Supplementary Note: Sequential Edits to a Nanobody Against Ribosomal Protein L27

The target is the eukaryotic 60S ribosomal protein L27.

Target sequence: MKFLKTGKVVLLLGGRYAGKKAVIIKPHDDGTEGRAYGHALVCGLSKEPRKVTKRLGVKKLAKRSSLKAFVKVVNYQHLMPTRYSLTEVNLKSLVTPELLQNKDAKIAFRKEAKKLLEAKFKTGGNKWFFSKLRF

Starting nanobody (VHH), the first parent, numbered sequentially along the chain: QVQLVEYGGGSVQAGGYLRLSCVASGSGFRLNAGGWYRQAPGKERELVASIDNGGGTFYADSVKGRFTISRDNAKNTVYLQMNSLKPEDTAVYYCAALLLRRGLSSYWGQGTQVTVSS

Computed backbone of the complex, before any changes:
């Protein structure tokens, strides 16, 4: 499915992160060795940042802007694309060949992704992506 | 117990139209996001259209301009209006939804057959 491009925001339909928002880093429309089905590497928010205002001091702003990221390979059947994109954050540059092969590479990715995503959140952009899906 | 049930499938001639409904049975939840997927024989299930909690939509390129996804929150229902149907649209159509009770949970329907004859 070629319209699931890098930067597309998706909702996860299954697994530990069902209902969470993620962004596509690498789509694999025709599969890869070991995964013959369409799938994508995604980076999402396991913990969303809190609301911030311009009146917050530096210390409170940093604390409330904190988020947790995750990285996962997800079958296209478990992705629900949205109208939103997050192309302003270069998460693809953080991907290494070892990313899914060892724990240390995954930890390094999440650490750097967290920094980039927090910086984007602090600009006030992409508000839908950083909000919780709730009423 | 929550179930998604698809309605409105059937057979039509090319150029015809159908309207699918996906009804979430039960109470105590709200529709957060919904989508339609389809699977032709021998192919992977693919996204057709989705609608988010704010009413924003997304369409596969193969159906843009012909299909319209919509929702009725009072009825916890997602619709797919399919116009200008082509034989290539023949598939089993599945509804998927994120439903909110205490947290979000995902559900799939059992599917409804759509057959478009030339």

The structures and binding outcomes described here are all computational estimates derived from predicted complexes; none has been measured experimentally.

1. The first variant carried the single edit S106R. In the parent, S106 sat in CDR3, where it lay against target L13 and its side chain hydrogen-bonded to the L13 backbone, in a loop of the target. The edit is predicted to be strongly deleterious, and the parent was retained. The complex could not be modelled reliably with R106, so no new contacts can be described. A plausible reason is that a long, positively charged side chain is a poor substitute for a small polar one beside a leucine.

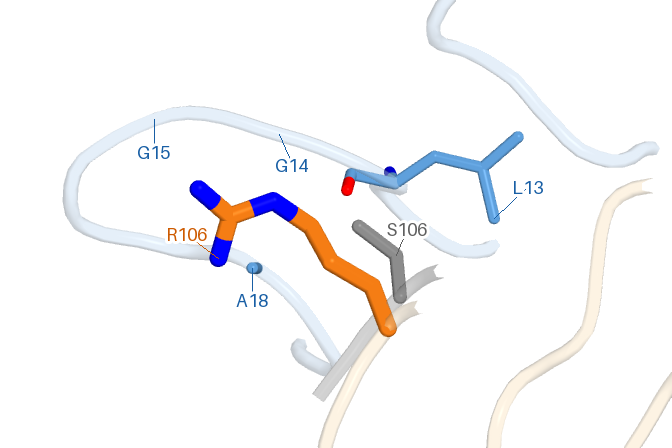
Close-up of S106R with target residues L13, G14, G15 and A18; the old side chain is gray, the new one orange and the target blue. Only one of the repeated predictions is pictured each time, with dashes for its possible hydrogen bonds; some don't hold up in repeat predictions, and the text doesn't count them.

2. The second variant combined G34L + D52Y + G54T + G56Q. In the parent, G34 (CDR1) made slight contact with target M80. In CDR2, D52 came near R83, Y84 and W128 of the target, G56 grazed R83, and G54 had no lasting target contact. Together the edits are expected to reduce affinity severely, and the parent was unchanged. The model gave no dependable placement for this combination, so its contacts cannot be compared. Three glycines were replaced by bulkier residues and an acidic residue was lost, any of which might have contributed; the variant does not separate them.

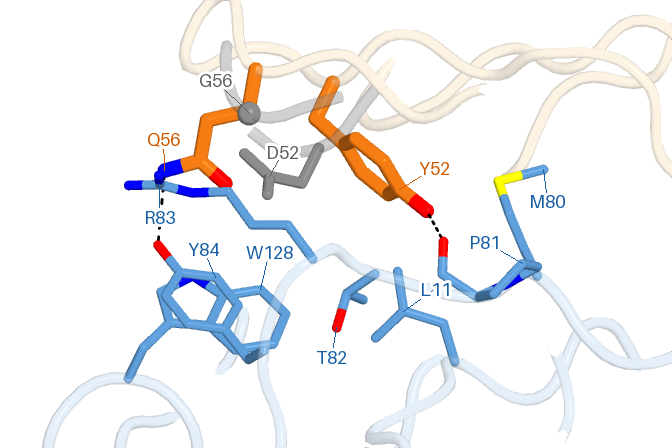
Close-up of D52Y and G56Q with target residues L11, M80, P81, T82, R83, Y84 and W128.

3. The next variant tested G54V alone. G54, in CDR2, had no lasting contact with the target in the parent. The edit is predicted to be neutral, and the parent stayed in place. V54 gained only slight contact with target R83, Y84 and W128, while the neighboring binder residue F58 no longer lay against target K8. The small gain and small loss may have offset each other.

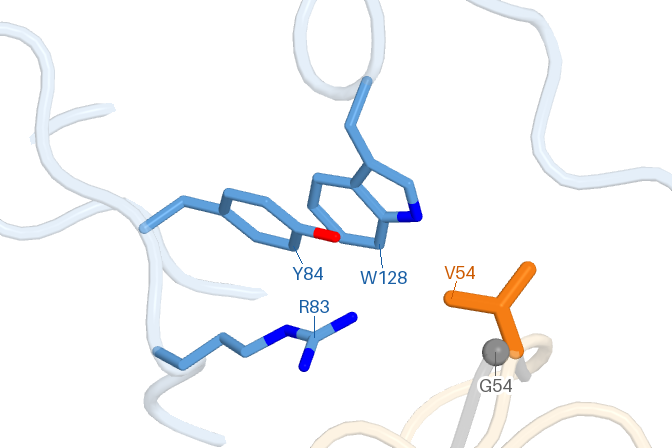
Close-up of G54V with target residues R83, Y84 and W128.

4. D52Y was then examined as a single edit. D52 (CDR2) made light contact with target R83, Y84 and W128 in the parent. The variant underperforms the parent in silico by a large margin and was not carried forward. Y52 in fact made more contacts of its own: it lay against T82, Y84 and W128, and its side chain hydrogen-bonded to the backbone of R83. Elsewhere, however, binder N53 lost its hydrogen bond to W128, F58 lost K8, and L100 lost R134. The likely inference is that a bulky aromatic residue in place of a compact acidic one disturbed neighboring contacts worth more than those it made.

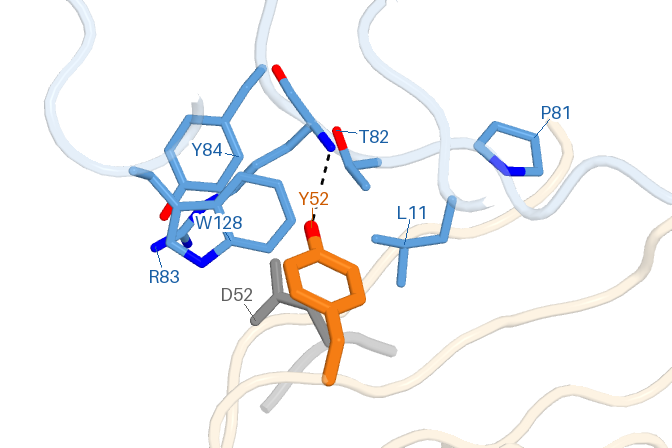
Close-up of D52Y with target residues L11, P81, T82, R83, Y84 and W128.

5. The single edit L104I fell in CDR3, where L104 rested against target G19 and L133. It is predicted to be beneficial, and I104 was carried into the parent. The isoleucine touched the same two target residues, G19 and L133. The listed contacts therefore do not explain the gain; they show only that an aliphatic side chain of the same size was kept at this apolar spot.

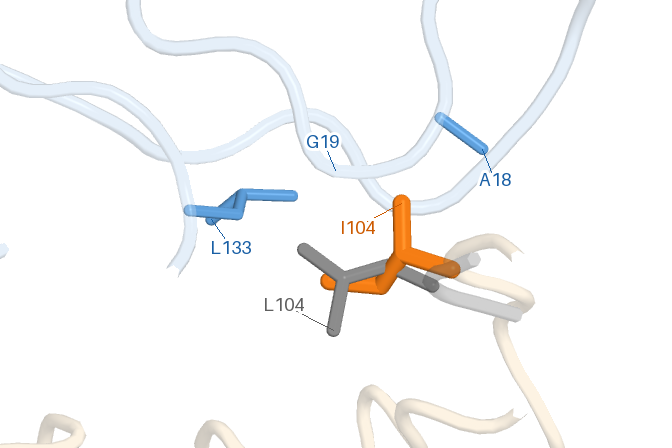
Close-up of L104I with target residues A18, G19 and L133.

6. This variant joined R30S + N32K + G34L + A96S. In the parent, R30 (CDR1) lay against target F135 with its positive charge close to that of R134. N32 touched L133 lightly, G34 touched M80 lightly, and A96 (CDR3) made slight contact with L13 and M80. The combination is predicted to be damaging, and the parent was kept. S30 lost its lasting target contact, whereas K32 now lay against L133 and R134; L34 and S96 changed little locally. Binder D61 gained contact with target M1, and binder W108 lost L13. One possible factor is the new lysine, which set a positive charge beside R134, but the four edits cannot be told apart.

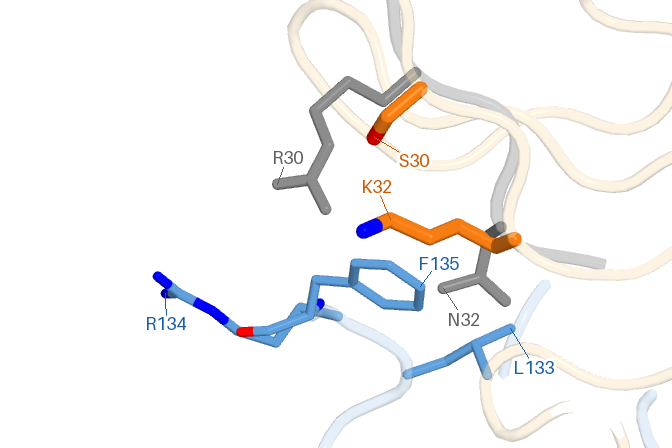
Close-up of N32K and R30S with target residues L133, R134 and F135.

7. Two edits, N32S + N53D, were made together. N32 (CDR1) had only slight contact with target L133, and N53 (CDR2) hydrogen-bonded to W128, in a helix of the target. The pair outperforms the parent in silico, and both edits were carried forward. S32 formed a side-chain hydrogen bond to the backbone of R134. D53 kept the bond to W128, lay against L133 and R134, hydrogen-bonded to the R134 backbone and formed a salt bridge with R134. The new acidic charge opposite an arginine is a reasonable explanation, although the share owed to each edit is unknown.

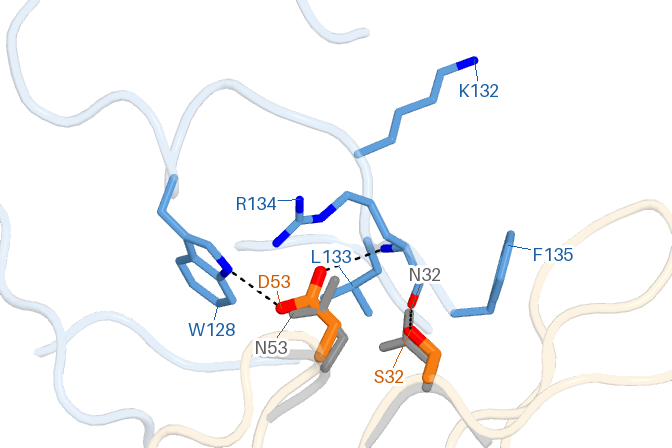
Close-up of N53D and N32S with target residues W128, K132, L133, R134 and F135.

8. S50Y changed a CDR2 residue that lay against target M80 and whose side chain hydrogen-bonded to the backbone of P81. The edit is expected to reduce affinity greatly, so S50 remained in the parent. No reliable placement was obtained with Y50, and its contacts cannot be read. The probable cause is size: a small residue suited this spot beside M80 and P81, and tyrosine is much larger.

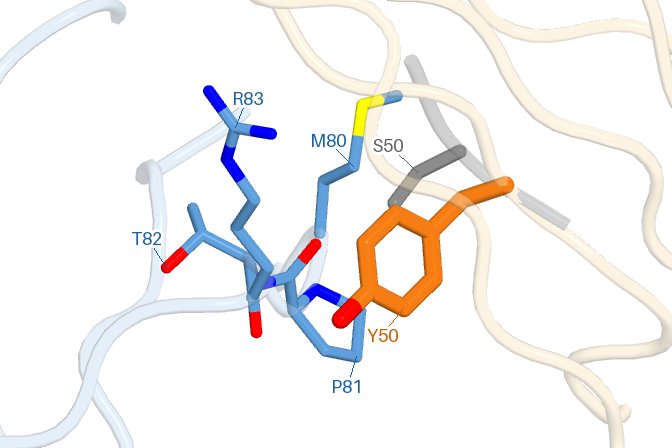
Close-up of S50Y with target residues M80, P81, T82 and R83.

9. Four edits were combined here: F29V + L100Y + S105R + S106D. In the parent, L100 (CDR3) lay against target F135, and S106 (CDR3) touched L13 and hydrogen-bonded to its backbone. Neither F29 (CDR1) nor S105 (CDR3) had a lasting target contact. The combination is predicted to be advantageous, and all four edits entered the parent. Y100 still rested against F135, now as one aromatic ring beside another. D106 stayed against L13, while its side-chain hydrogen bond moved to the backbone of G14. V29 and R105 remained without lasting target contact, and binder I104 lost G19. The changes at 100 and 106 offer a tentative explanation, but no edit can be credited individually.

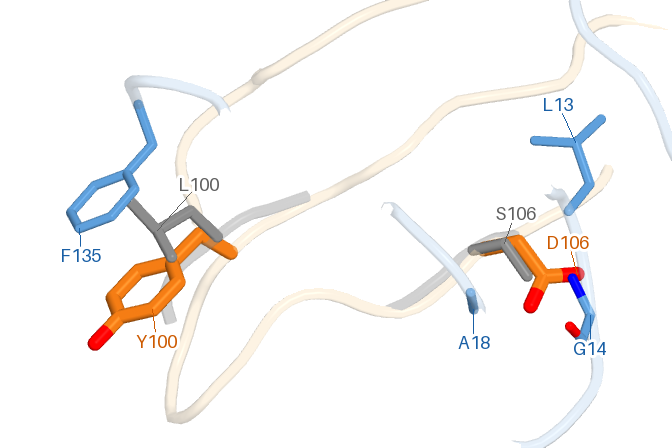
Close-up of S106D and L100Y with target residues L13, G14, A18 and F135.

10. The variant D53W + F58I altered two CDR2 positions. In the parent, D53 hydrogen-bonded to target W128, lay against L133 and R134, and formed both a backbone-directed hydrogen bond and a salt bridge with R134. F58 covered F3, K8, P81 and T82. The pair is predicted to be deleterious and was not adopted. W53 kept its contact with L133 and R134 but none of the polar bonds. I58 exchanged K8 for R83 while holding F3, P81 and T82. Binder S32 gained L133 and F135, and L98 gained L133. Loss of the salt bridge to R134 is the most evident likely cost, though the part played by F58I is unresolved.

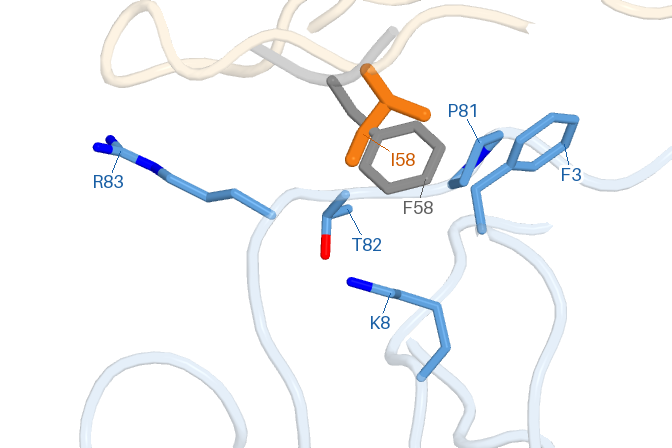
Close-up of F58I with target residues F3, K8, P81, T82 and R83.

11. T57F replaced a CDR2 threonine that made only slight contact with target R83. The edit is predicted to be tolerated, with no meaningful change, and T57 stayed in the parent. F57 also touched R83 only slightly. The position probably lies too far from the main contacts for a larger aromatic side chain to matter much.

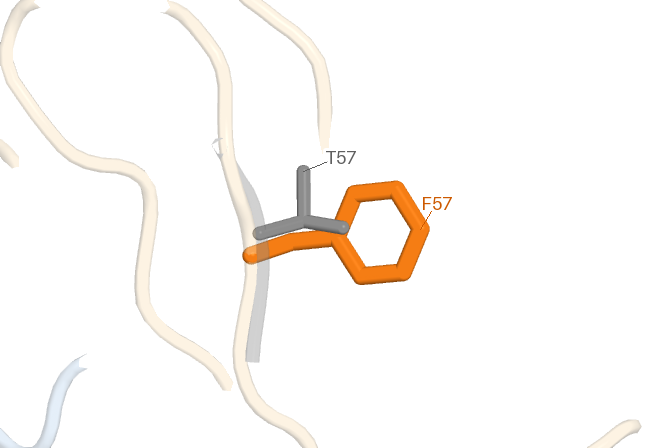
Close-up of T57F; no target residue is close enough to be drawn.

12. G54S returned to a CDR2 glycine which, in the current parent, had slight contact with target R83 and R134. The variant is predicted to be neutral, and the parent was unchanged. S54 gained a hydrogen bond to R134. Since D53 already engaged that arginine through a salt bridge, the extra bond may have been largely redundant.

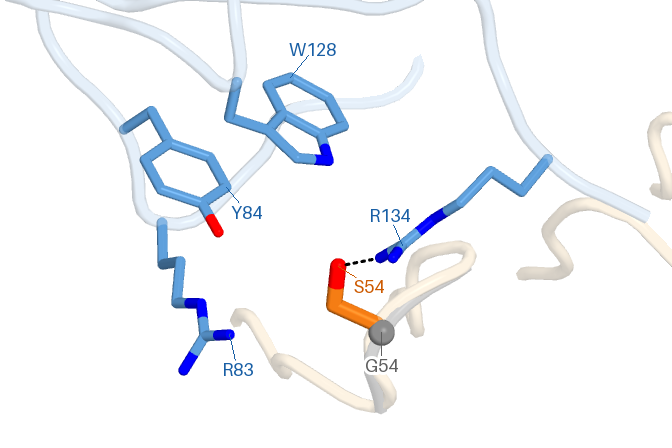
Close-up of G54S with target residues R83, Y84, W128 and R134.

13. A33V enlarged a CDR1 residue that made slight contact with target L11 and M80. It is expected to leave affinity about the same, and A33 was retained. V33 made firmer contact with L11 and also met L133. The added apolar surface was modest, which may be why no clear benefit was predicted.

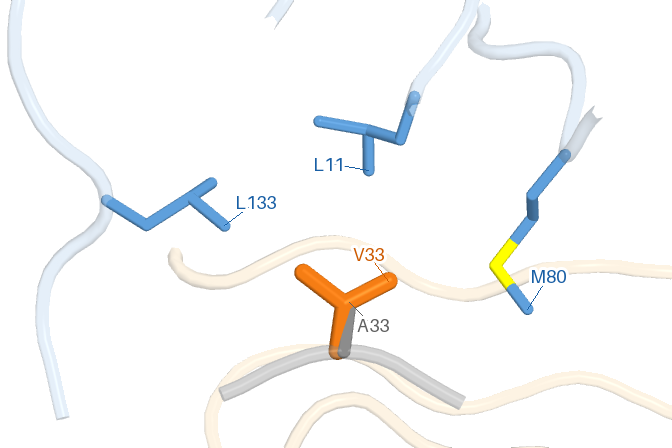
Close-up of A33V with target residues L11, M80 and L133.

14. D106L again addressed CDR3 position 106, where the parent's aspartate lay against target L13 and its side chain hydrogen-bonded to the backbone of G14. The edit is predicted to be damaging, so D106 was kept. L106 held on to L13 but lost the hydrogen bond. Three framework contacts also disappeared: binder Y37 with target L13, binder E44 with target Y37, and binder R45 with target Q77. Binder S32 gained L133 and F135. The likely inference is that apolar contact with L13 alone does not replace the polar bond to the loop.

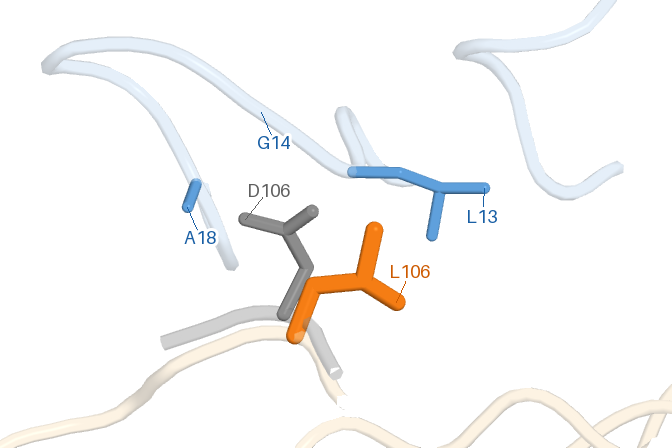
Close-up of D106L with target residues L13, G14 and A18.

15. S50L + Y100F paired a CDR2 edit with a CDR3 edit. In the parent, S50 lay against target M80 and hydrogen-bonded to the backbone of P81, and Y100 rested against F135. The variant underperforms the parent in silico and was set aside. L50 touched M80 and T82 but lost the bond to P81, while F100 kept its contact with F135. Binder Y37 and L98 both gained M80, and A60 lost F3. The missing hydrogen bond at position 50 is a plausible reason, but the effect of Y100F was not isolated.

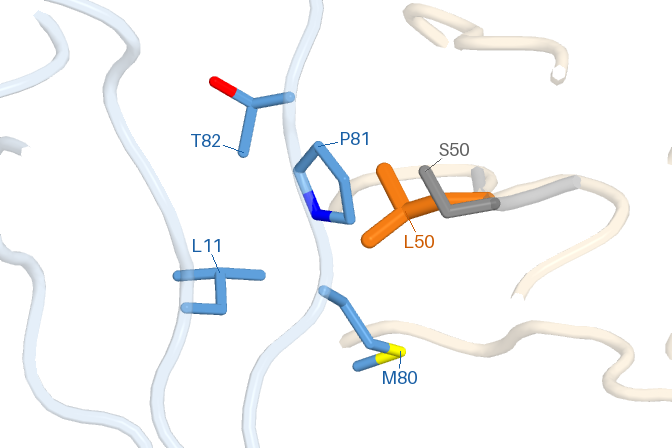
Close-up of S50L with target residues L11, M80, P81 and T82.

16. D52E lengthened a CDR2 acidic residue that, in the current parent, formed a salt bridge with target R83. The edit is predicted to be neutral, and D52 remained. E52 preserved the salt bridge, added a hydrogen bond to Y84 and lay against Y84 and W128; binder S32 and L98 each gained L133. Retention of the negative charge probably explains why the change was tolerated, while the additional contacts brought no predicted gain.

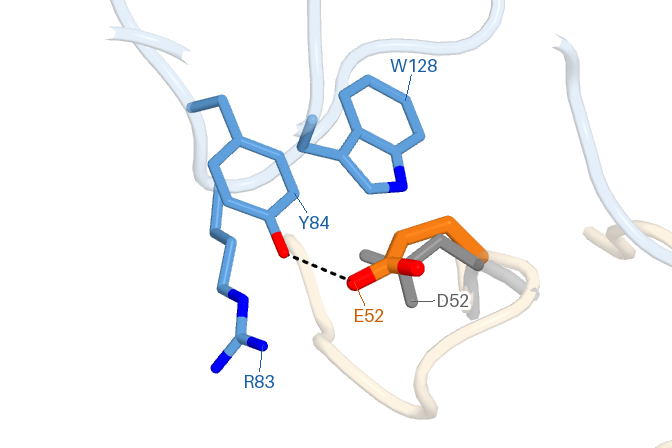
Close-up of D52E with target residues R83, Y84 and W128.

17. R30S + D52N was made against the same parent, in which R30 (CDR1) lay against target F135 and D52 (CDR2) formed the salt bridge with R83. The pair is expected to reduce affinity, and neither edit was adopted. S30 still touched F135, but N52 lost the salt bridge and instead lay against W128. Binder S32 and L98 gained L133, while the framework contacts of binder Y37 with target L13, E44 with target Y37 and R45 with target Q77 were lost. Removal of the negative charge opposite R83 is a likely contributor, although R30S cannot be excluded.

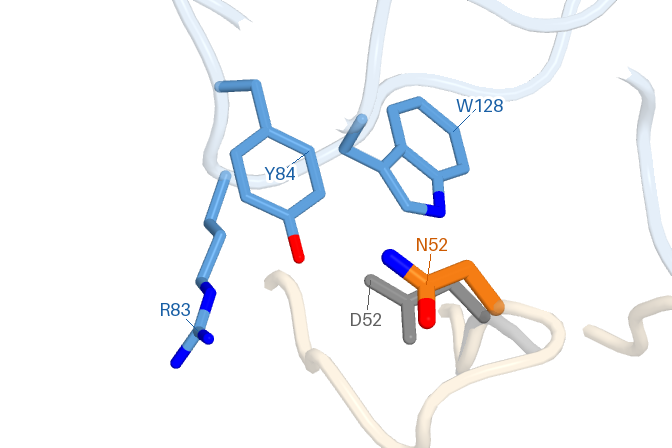
Close-up of D52N with target residues R83, Y84 and W128.

The best design overall was the parent established by variant 9. It differs from the starting nanobody by F29V + N32S + N53D + L100Y + L104I + S105R + S106D, and it is predicted to bind far better than the start, with a confidently modelled interface.

Best design: QVQLVEYGGGSVQAGGYLRLSCVASGSGVRLSAGGWYRQAPGKERELVASIDDGGGTFYADSVKGRFTISRDNAKNTVYLQMNSLKPEDTAVYYCAALLYRRGIRDYWGQGTQVTVSS

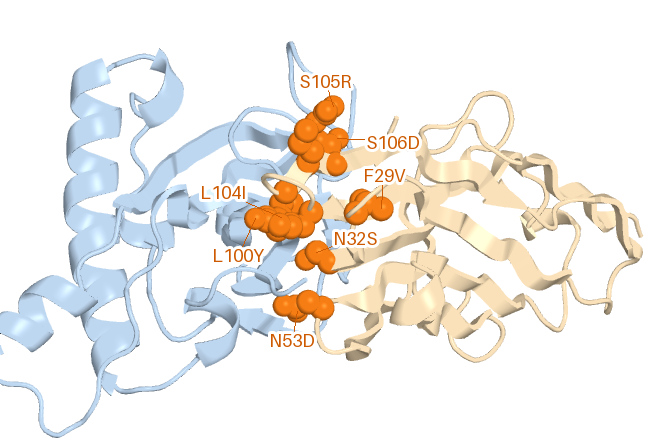
The whole final complex, with the target pale blue, the binder pale orange and the side chains that differ from the start shown as orange spheres.

What the predictions favor is a binder that matches the target's arginines with acidic residues and its apolar patches with well-sized hydrophobic ones. At binder position 52, a negative charge facing target R83 appears important: aspartate and glutamate performed alike, tyrosine alone was strongly unfavorable, and asparagine was unfavorable in a pair. At position 53, aspartate suits target R134 and W128, although it was introduced with N32S and its replacement by tryptophan was tested only alongside F58I.

Position 50 favors a small polar side chain that can reach the backbone of P81. Tyrosine was strongly unfavorable there, and leucine was unfavorable in combination. At position 106, a short polar or acidic residue suits the L13 and G14 loop; arginine and leucine were each predicted to be worse than the residue they replaced. Position 104 calls for an aliphatic side chain against L133, with isoleucine preferred over leucine for reasons the contacts do not reveal.

Position 100 should present a hydrophobic or aromatic surface to F135, but the ranking of leucine, tyrosine and phenylalanine remains uncertain because each change came with others. F58 covers F3, K8, P81 and T82, and a large aromatic residue is a sensible default there, though not one tested in isolation. Near R134, a small polar residue at position 32 appears safer than lysine, again on combined evidence. R30 is also best kept, since both variants with serine there were unfavorable, albeit with other edits present.

Positions 33, 54 and 57 tolerated the single edits tried and offer room for variation, but little predicted gain. The main things to avoid are bulk at position 50, loss of acidic charge at 52 and probably 53, and side chains at 106 that give up the polar bond to the target loop. New contacts alone are a poor guide: D52Y made several and was still predicted to be much worse.